Sequence edits to a nanobody designed against a DUF5626 family protein

The target was a DUF5626 family protein from Collinsella aerofaciens, possibly a single domain of it. The site lay on beta strands bearing aromatic side chains, threonines and a few charged residues.

Target sequence: MIWDSYYNNASGTWTIYYNSPFIYREFKIKIANSLITSAWGQNYTTIGCTVTNESFIWNSKQATYRLNYESMGMTSGIAVLQATMEGSTLHTYAN

Starting nanobody (VHH): EVQLVESGGGLVQAGGSLRLSCAASGSTSGKGLRRWYRQAPGKQRELVASILSDGTAFYVDSVKGRFTISRDNAENTLYLQMNSLKPEDTAVYYCWDTGYLHAGPEYWGQGTQVTVSS

Predicted structure:
């Protein structure tokens, strides 16, 4: 349920996305000179759960999309989708 | 580098069908998220359908039940089967691909025209 990936020399417009059993989620970033210059397009689609809180926070080094959810049967959780610039390398994380 | 070429557009009567194809070339194709977008005259480009590498598909409400997105990862080809076509489906249809699993740079095709006459 945890995914990490690394992409060397990332630049331009990237879509960051992840599908898990209850939640598909995505956002876009623009990368120039090893920095995030904009982030937008955060969106989710759920199956059998309800999002109770949504936040999308970014700066030149990191964009984080965070969703609190409750599934049928009262299970709850936090889905995180994150893009981080580590030098010229884009590190993506999802749970 | 991924290059995308659409085909299969044309003129069709309302109620008819078309199948769009998008051939992808490049060493990283076949693992990314792939989509069809469309743009009608005077309107913004809008999402039509998405498909993940495992075949999981998502559709906008206006095309659910009428359009089917599919992909052939071995052939690096994306398809859109369009049934029960309506005049409001008239648009240029664009192929889109990210190239990598879970993240990637965006690639666009040049588009193929679909015209639905009443």
């Amino acid at each position: 349920m945890i995914w990490d990936s690394y992409y060397n020399n990332a630049s331009g417009t990237w879509t960051i996305y992840y599908n898990s059993p209850f939640i598909y989620r995505e956002f876009k970033i623009k990368i120039a000179n090893s920095l995030i210059t904009s982030a937008w397009g955060q969106n989710y689609t759920t199956i059998g759960c309800t999002v109770t809180n949504e936040s999308f926070i970014w700066n030149s080094k990191q964009a984080t999309y965070r969703l609190n959810y409750e599934s049928m049967g009262m299970t709850s959780g936090i889905a995180v989708l994150q893009a981080t610039m580590e030098g010229s390398t884009l590190h993506t994380y999802a749970n | 580098e991924v290059q995308l070429v659409e085909s299969g557009g044309g003129l069709v009567q309302a109620g008819g069908s078309l199948r769009l194809s998008c051939a992808a070339s490049g060493s990283t194709s076949g693992k990314g998220l792939r989509r069809w977008y469309r743009q009608a005259p005077g309107k913004q480009r809008e999402l039509v359908a998405s498909i993940l590498s495992d075949g999981t598909a998502f559709y906008v409400d206006s095309v659910k039940g009428r359009f089917t997105i599919s992909r052939d990862n071995a052939e690096n080809t994306l398809y859109l089967q369009m049934n029960s076509l309506k005049p409001e489906d008239t648009a240029v249809y664009y192929c889109w691909d990210t190239g990598y699993l879970h993240a990637g740079p965006e690639y666009w095709g040049q588009g193929t025209q679909v015209t639905v006459s009443s």

All structures and effects on binding described here were computed, not measured. Residues are numbered sequentially along each chain, not by an antibody scheme. Every edit was made to the binder, and each variant was compared with the parent sequence, the best design at that point.

1. Leu52 to Phe, Leu101 to Phe and Gly104 to Leu changed residues that touched target Tyr17 and Asn19, Trp3 and Tyr7, and Thr15, respectively. Predicted affinity fell sharply. No reliable complex was modelled, and no single edit could be blamed.

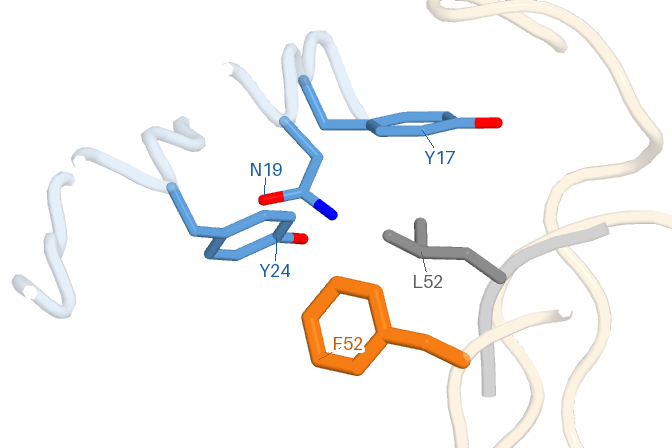
Leu52 to Phe near target Tyr17, Asn19 and Tyr24, with the old side chain gray, the new one orange and target residues blue. Each close-up shows one of several predicted models, with close polar atoms joined by dashes; the text follows the consensus of the predictions, so the two can differ.

2. Gly32 to Glu, Ala103 to Arg and Glu106 to His were combined. Gly32 had grazed target Tyr17, and Ala103 had nestled against target Tyr7, Trp14 and Ile16. Glu106 had hydrogen-bonded to target Thr13 and Thr15 and formed a salt bridge with Lys28. Predicted binding was greatly reduced, and the binder's placement became uncertain. Crowding by arginine or loss of the salt bridge may have contributed.

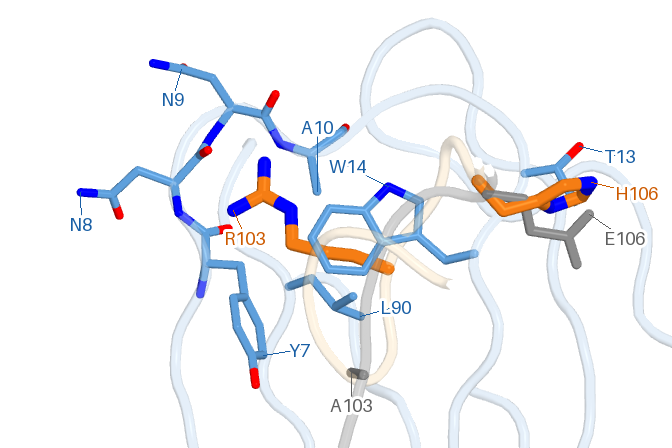
Ala103 to Arg and Glu106 to His, overlaid on the parent's pose, near target Tyr7, Thr13 and Trp14.

3. Thr98 to Asn, His102 to Phe and Ala103 to Gly all lay in CDR3. Thr98 had touched target Thr15, His102 had hydrogen-bonded to target Trp3 and Tyr17, and Ala103 had met the target patch around Ile16. Predicted affinity decreased steeply, with no dependable binding mode. Possibly phenylalanine removed a polar contact while glycine loosened the loop.

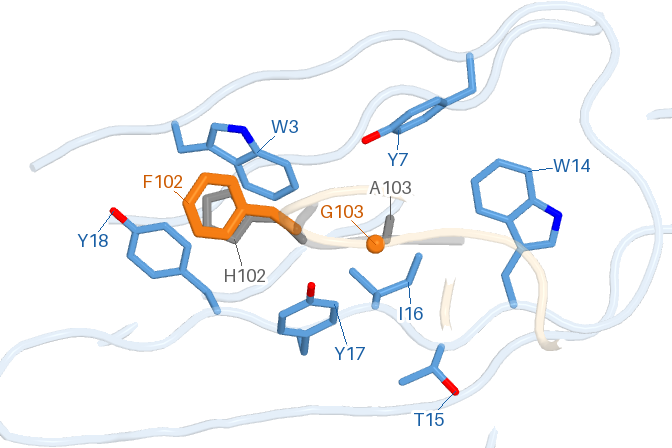
His102 to Phe and Ala103 to Gly near target Trp3, Tyr7, Ile16 and Tyr17.

4. Phe58 to Pro replaced a CDR2 ring resting on target Tyr24 and Thr45. The variant was expected to be a weaker binder. Proline made no consistent target contact, and may also have strained the local backbone.

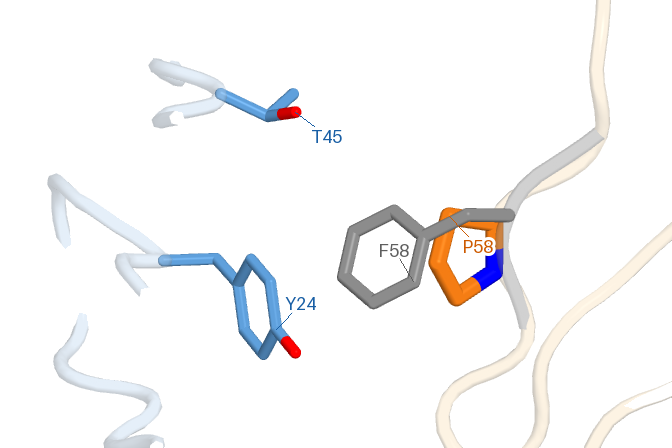
Phe58 to Pro beside target Tyr24 and Thr45.

5. Gly32 to Phe and Leu52 to Trp enlarged two neighbours of target Tyr17, while Pro105 to Ile replaced a ring lying against target Trp14. Predicted affinity fell far below that of the parent sequence. The model was too uncertain to show why.

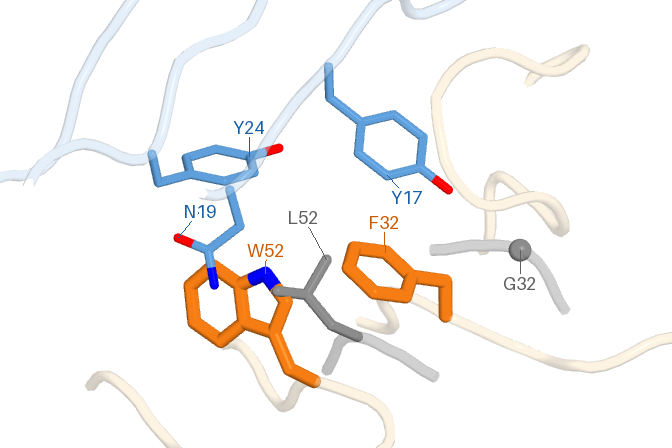
Leu52 to Trp and Gly32 to Phe near target Tyr17, Asn19 and Tyr24.

6. Gly32 to Asn and Leu33 to Ser, both in CDR1 beside target Tyr17, accompanied Gly104 to Asp, where the backbone had hydrogen-bonded to that of target Thr15. Predicted binding was severely reduced. No clear complex emerged, perhaps because serine gave up leucine's nonpolar contact or aspartate disturbed the backbone pairing.

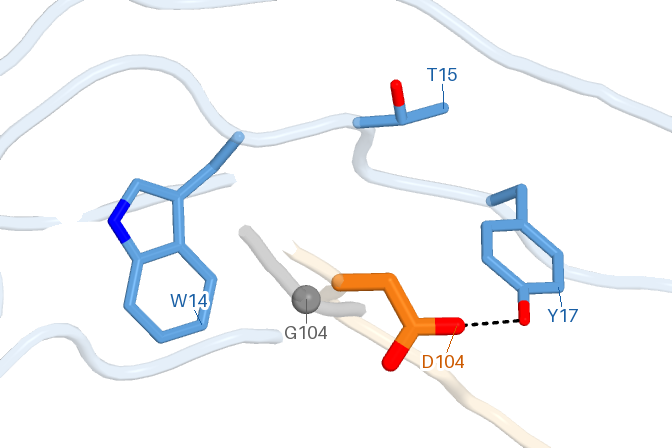
Gly104 to Asp with target Trp14, Thr15 and Tyr17.

7. Tyr100 to Phe removed the hydroxyl from a CDR3 ring lying against target Tyr7 and Trp14. Predicted binding was essentially unchanged, and the starting design remained the parent sequence. Phenylalanine kept those contacts and the backbone hydrogen bond to target Tyr17, suggesting that the hydroxyl mattered little. Binder Glu106 lost its backbone bond to target Thr13.

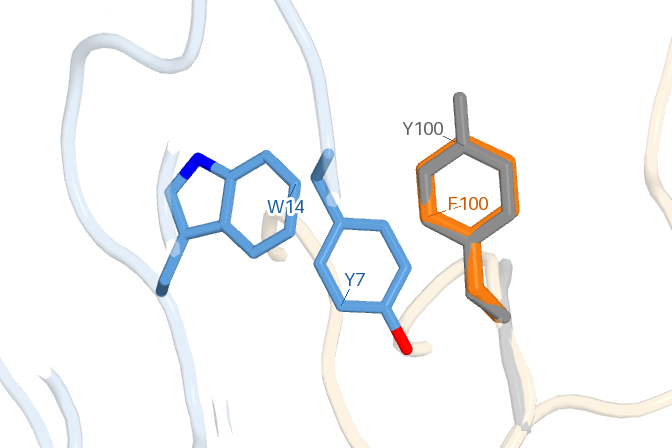
Tyr100 to Phe beside target Tyr7 and Trp14.

8. Trp96 to Tyr altered a CDR3 residue that leaned on target Thr15. Predicted affinity increased, and the variant became the parent sequence. Tyrosine hydrogen-bonded to target Thr15 and Lys28, so the smaller ring and its hydroxyl probably suited this polar spot better than the bulky indole.

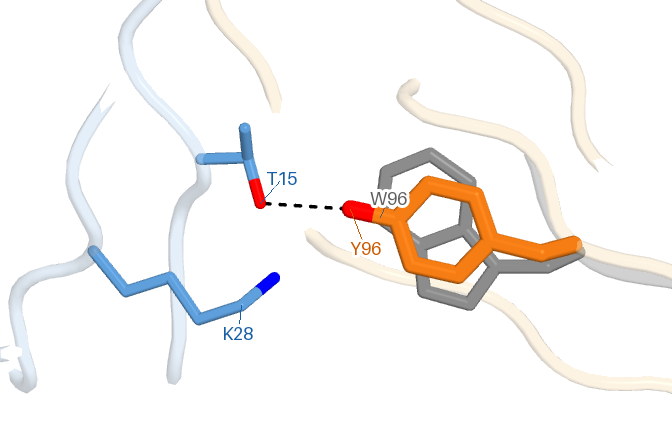
Trp96 to Tyr beside target Thr15 and Lys28.

9. Pro105 to Ala trimmed the CDR3 residue lying against target Trp14. The variant was expected to be a much weaker binder. Alanine only brushed target Thr13 and Trp14, and binder Tyr100 also lost contact with that tryptophan. Proline may therefore have both supplied contact and shaped the loop.

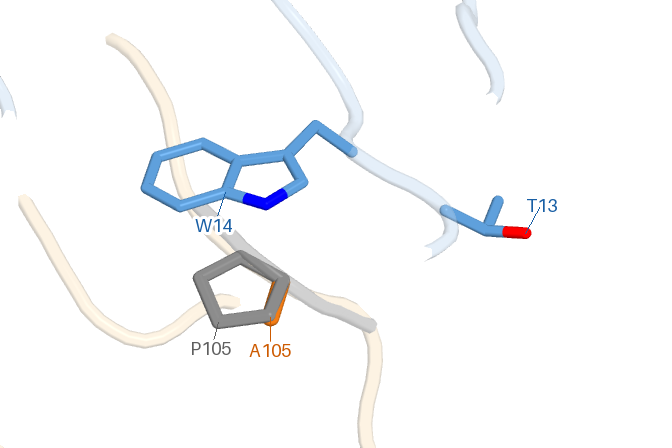
Pro105 to Ala with target Thr13 and Trp14.

10. Leu33 to Asp, Phe58 to Trp and Ala103 to Thr changed residues adjoining target Tyr17, Tyr24 and Ile16, respectively. Predicted affinity decreased greatly, and the binder could not be placed reliably. A charge against an aromatic ring, or a branched side chain in alanine's space, could have been responsible.

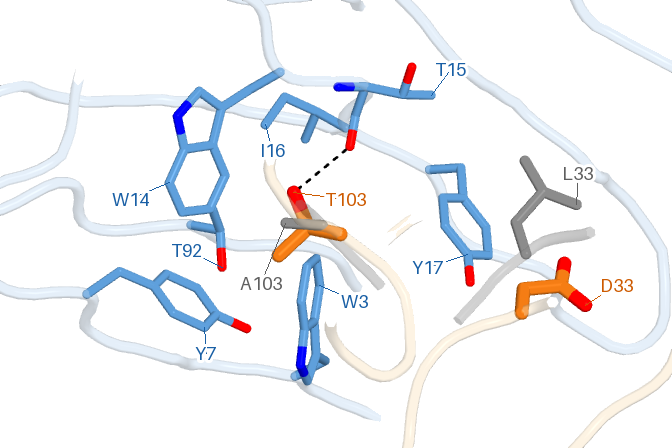
Ala103 to Thr and Leu33 to Asp near target Tyr7, Trp14, Ile16 and Tyr17.

11. Leu52 to Trp, Tyr96 to Phe and Thr98 to Ala were made together. Leu52 had touched target Tyr17, Asn19 and Tyr24, Tyr96 had hydrogen-bonded to target Thr15 and Lys28, and Thr98 had rested on that threonine. Predicted affinity rose, and all three edits passed into the parent sequence. Trp52 lay against target Tyr17 and Tyr24, whereas Phe96 and Ala98 scarcely reached the target. Binder His102 and Glu106 gained packing against target Tyr17 and Trp14, respectively, while binder Phe58 lost its contacts and Leu101 its hydrogen bond to target Tyr7. Broader aromatic contact may have outweighed these losses, although no edit was isolated. Tryptophan at 52 was evidently tolerated, hinting that the other edits had undermined variant 5.

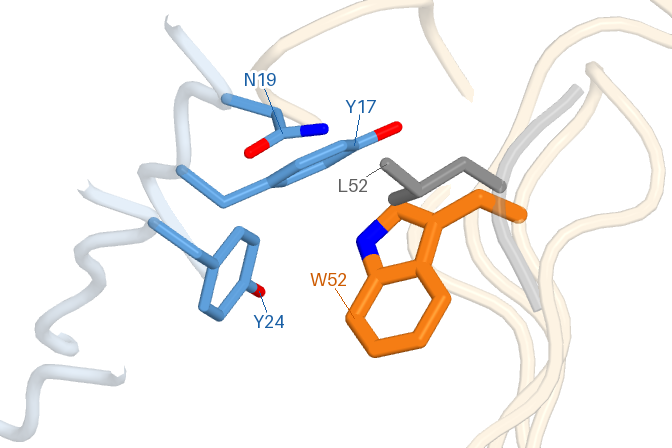
Leu52 to Trp with target Tyr17, Asn19 and Tyr24.

12. Pro105 to Leu put a larger nonpolar side chain at the contact with target Trp14. Predicted binding was greatly reduced. Leucine touched target Gly12 and Trp14, but binder His102 lost its hydrogen bond to target Trp3 and its packing against Tyr17. Local contact apparently could not replace proline's restraint on the loop.

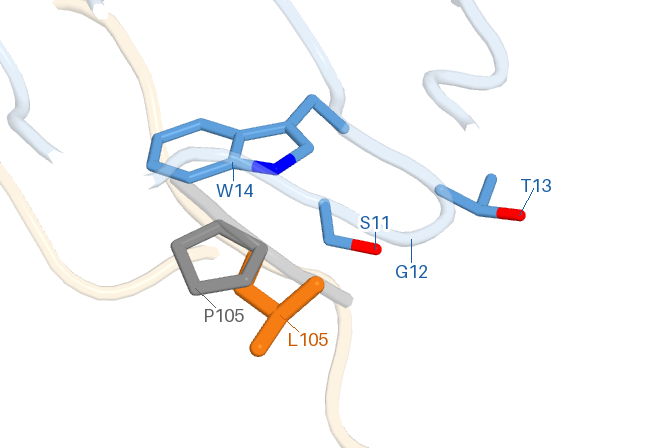
Pro105 to Leu near target Gly12, Thr13 and Trp14.

13. Arg35 to Gln replaced the CDR1 salt-bridge partner of target Glu26, while Tyr100 to Leu and Ala103 to Tyr changed residues touching target Tyr7 and Trp14. Predicted affinity fell steeply, leaving no trustworthy complex. Lost charge pairing, lost aromatic contact and crowding at 103 were all plausible causes.

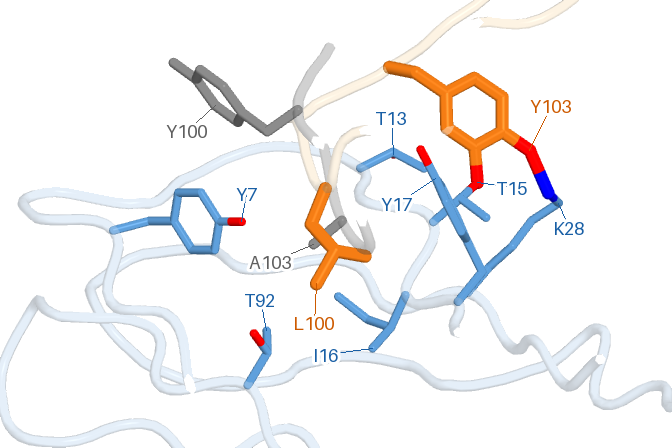
Tyr100 to Leu and Ala103 to Tyr near target Tyr7, Ile16 and Tyr17.

14. Trp52 to Asp replaced the ring against target Tyr17 and Tyr24, and Ala98 to Tyr and Gly104 to Tyr enlarged two neighbours of target Thr15. This variant was expected to be a far weaker binder. Its orientation was unresolved, possibly owing to lost aromatic surface or excess bulk along the strand.

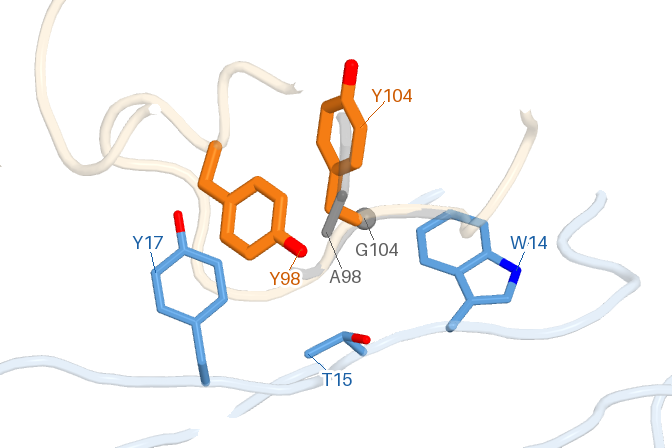
Gly104 to Tyr and Ala98 to Tyr near target Trp14, Thr15 and Tyr17.

15. Phe96 to Val, Gly104 to Asp and Glu106 to Gln changed three residues around target Thr15, the last also salt-bridged to target Lys28. Predicted affinity decreased sharply, and no convincing complex formed. Glutamine lacked the charge for that bridge, and aspartate may have obstructed backbone pairing.

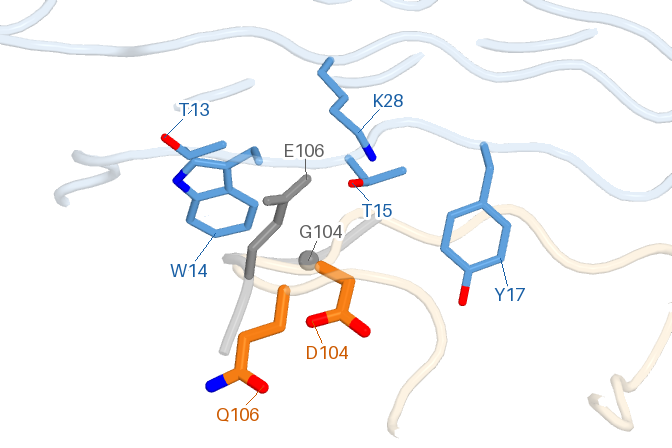
Glu106 to Gln and Gly104 to Asp near target Thr13, Thr15 and Lys28.

16. Pro105 to Thr placed a polar, branched residue where proline had met target Trp14. Predicted binding was severely reduced. The binding mode became uncertain, again consistent with a loop that relied on proline for its shape.

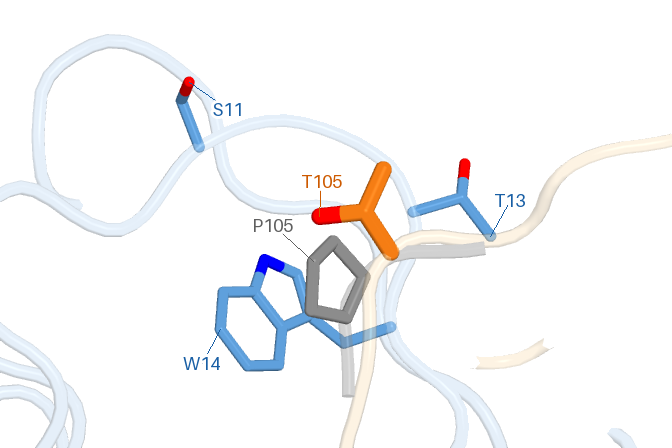
Pro105 to Thr near target Ser11, Thr13 and Trp14.

17. Gly104 to Tyr alone changed the residue whose backbone paired with target Thr15. Predicted affinity fell greatly, and no reliable placement was found. Glycine probably allowed a close approach or backbone conformation that side chains hindered, in keeping with every earlier variant edited here.

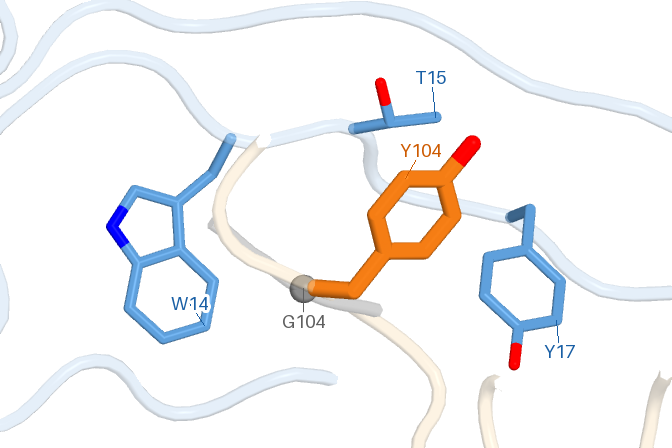
Gly104 to Tyr with target Trp14, Thr15 and Tyr17.

Variant 11 was the best design overall, with a confidently modelled interface and higher predicted affinity than the start. Its net edits were Leu52 to Trp, Trp96 to Phe and Thr98 to Ala.

Final sequence: EVQLVESGGGLVQAGGSLRLSCAASGSTSGKGLRRWYRQAPGKQRELVASIWSDGTAFYVDSVKGRFTISRDNAENTLYLQMNSLKPEDTAVYYCFDAGYLHAGPEYWGQGTQVTVSS

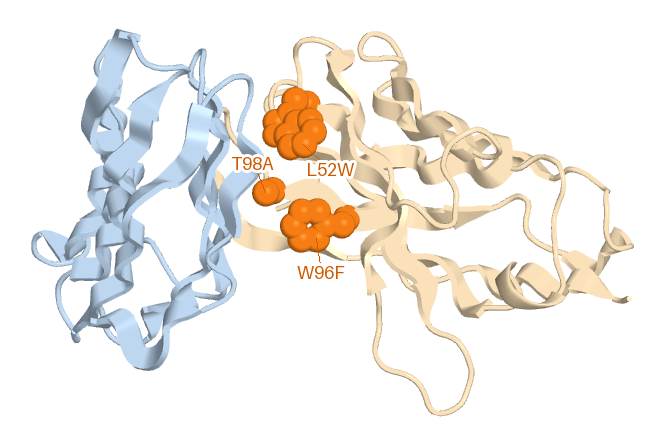
The final complex, with the target pale blue, the binder pale orange and side chains that differ from the start as orange spheres.

The predictions favored a binder whose CDR3 paired with the target strand, backbone to backbone, through His102, Gly104 and Glu106. The evidence was clearest for proline at 105 and glycine at 104. Tyrosine or phenylalanine served at 100, and tyrosine was preferred to tryptophan at 96. Tryptophan at 52, against target Tyr17 and Tyr24, was favored in combination with binder Phe96 and Ala98.

Contacts and combined edits gave more tentative support to nonpolar Leu33 and Leu101, hydrogen-bonding His102 and small Ala103 in the binder, and to its Arg35 and Glu106 opposite target Glu26 and Lys28. The predictions disfavored replacing binder Pro105, adding a side chain at 104, introducing proline at 58 and, less certainly, enlarging 103 or removing either salt bridge.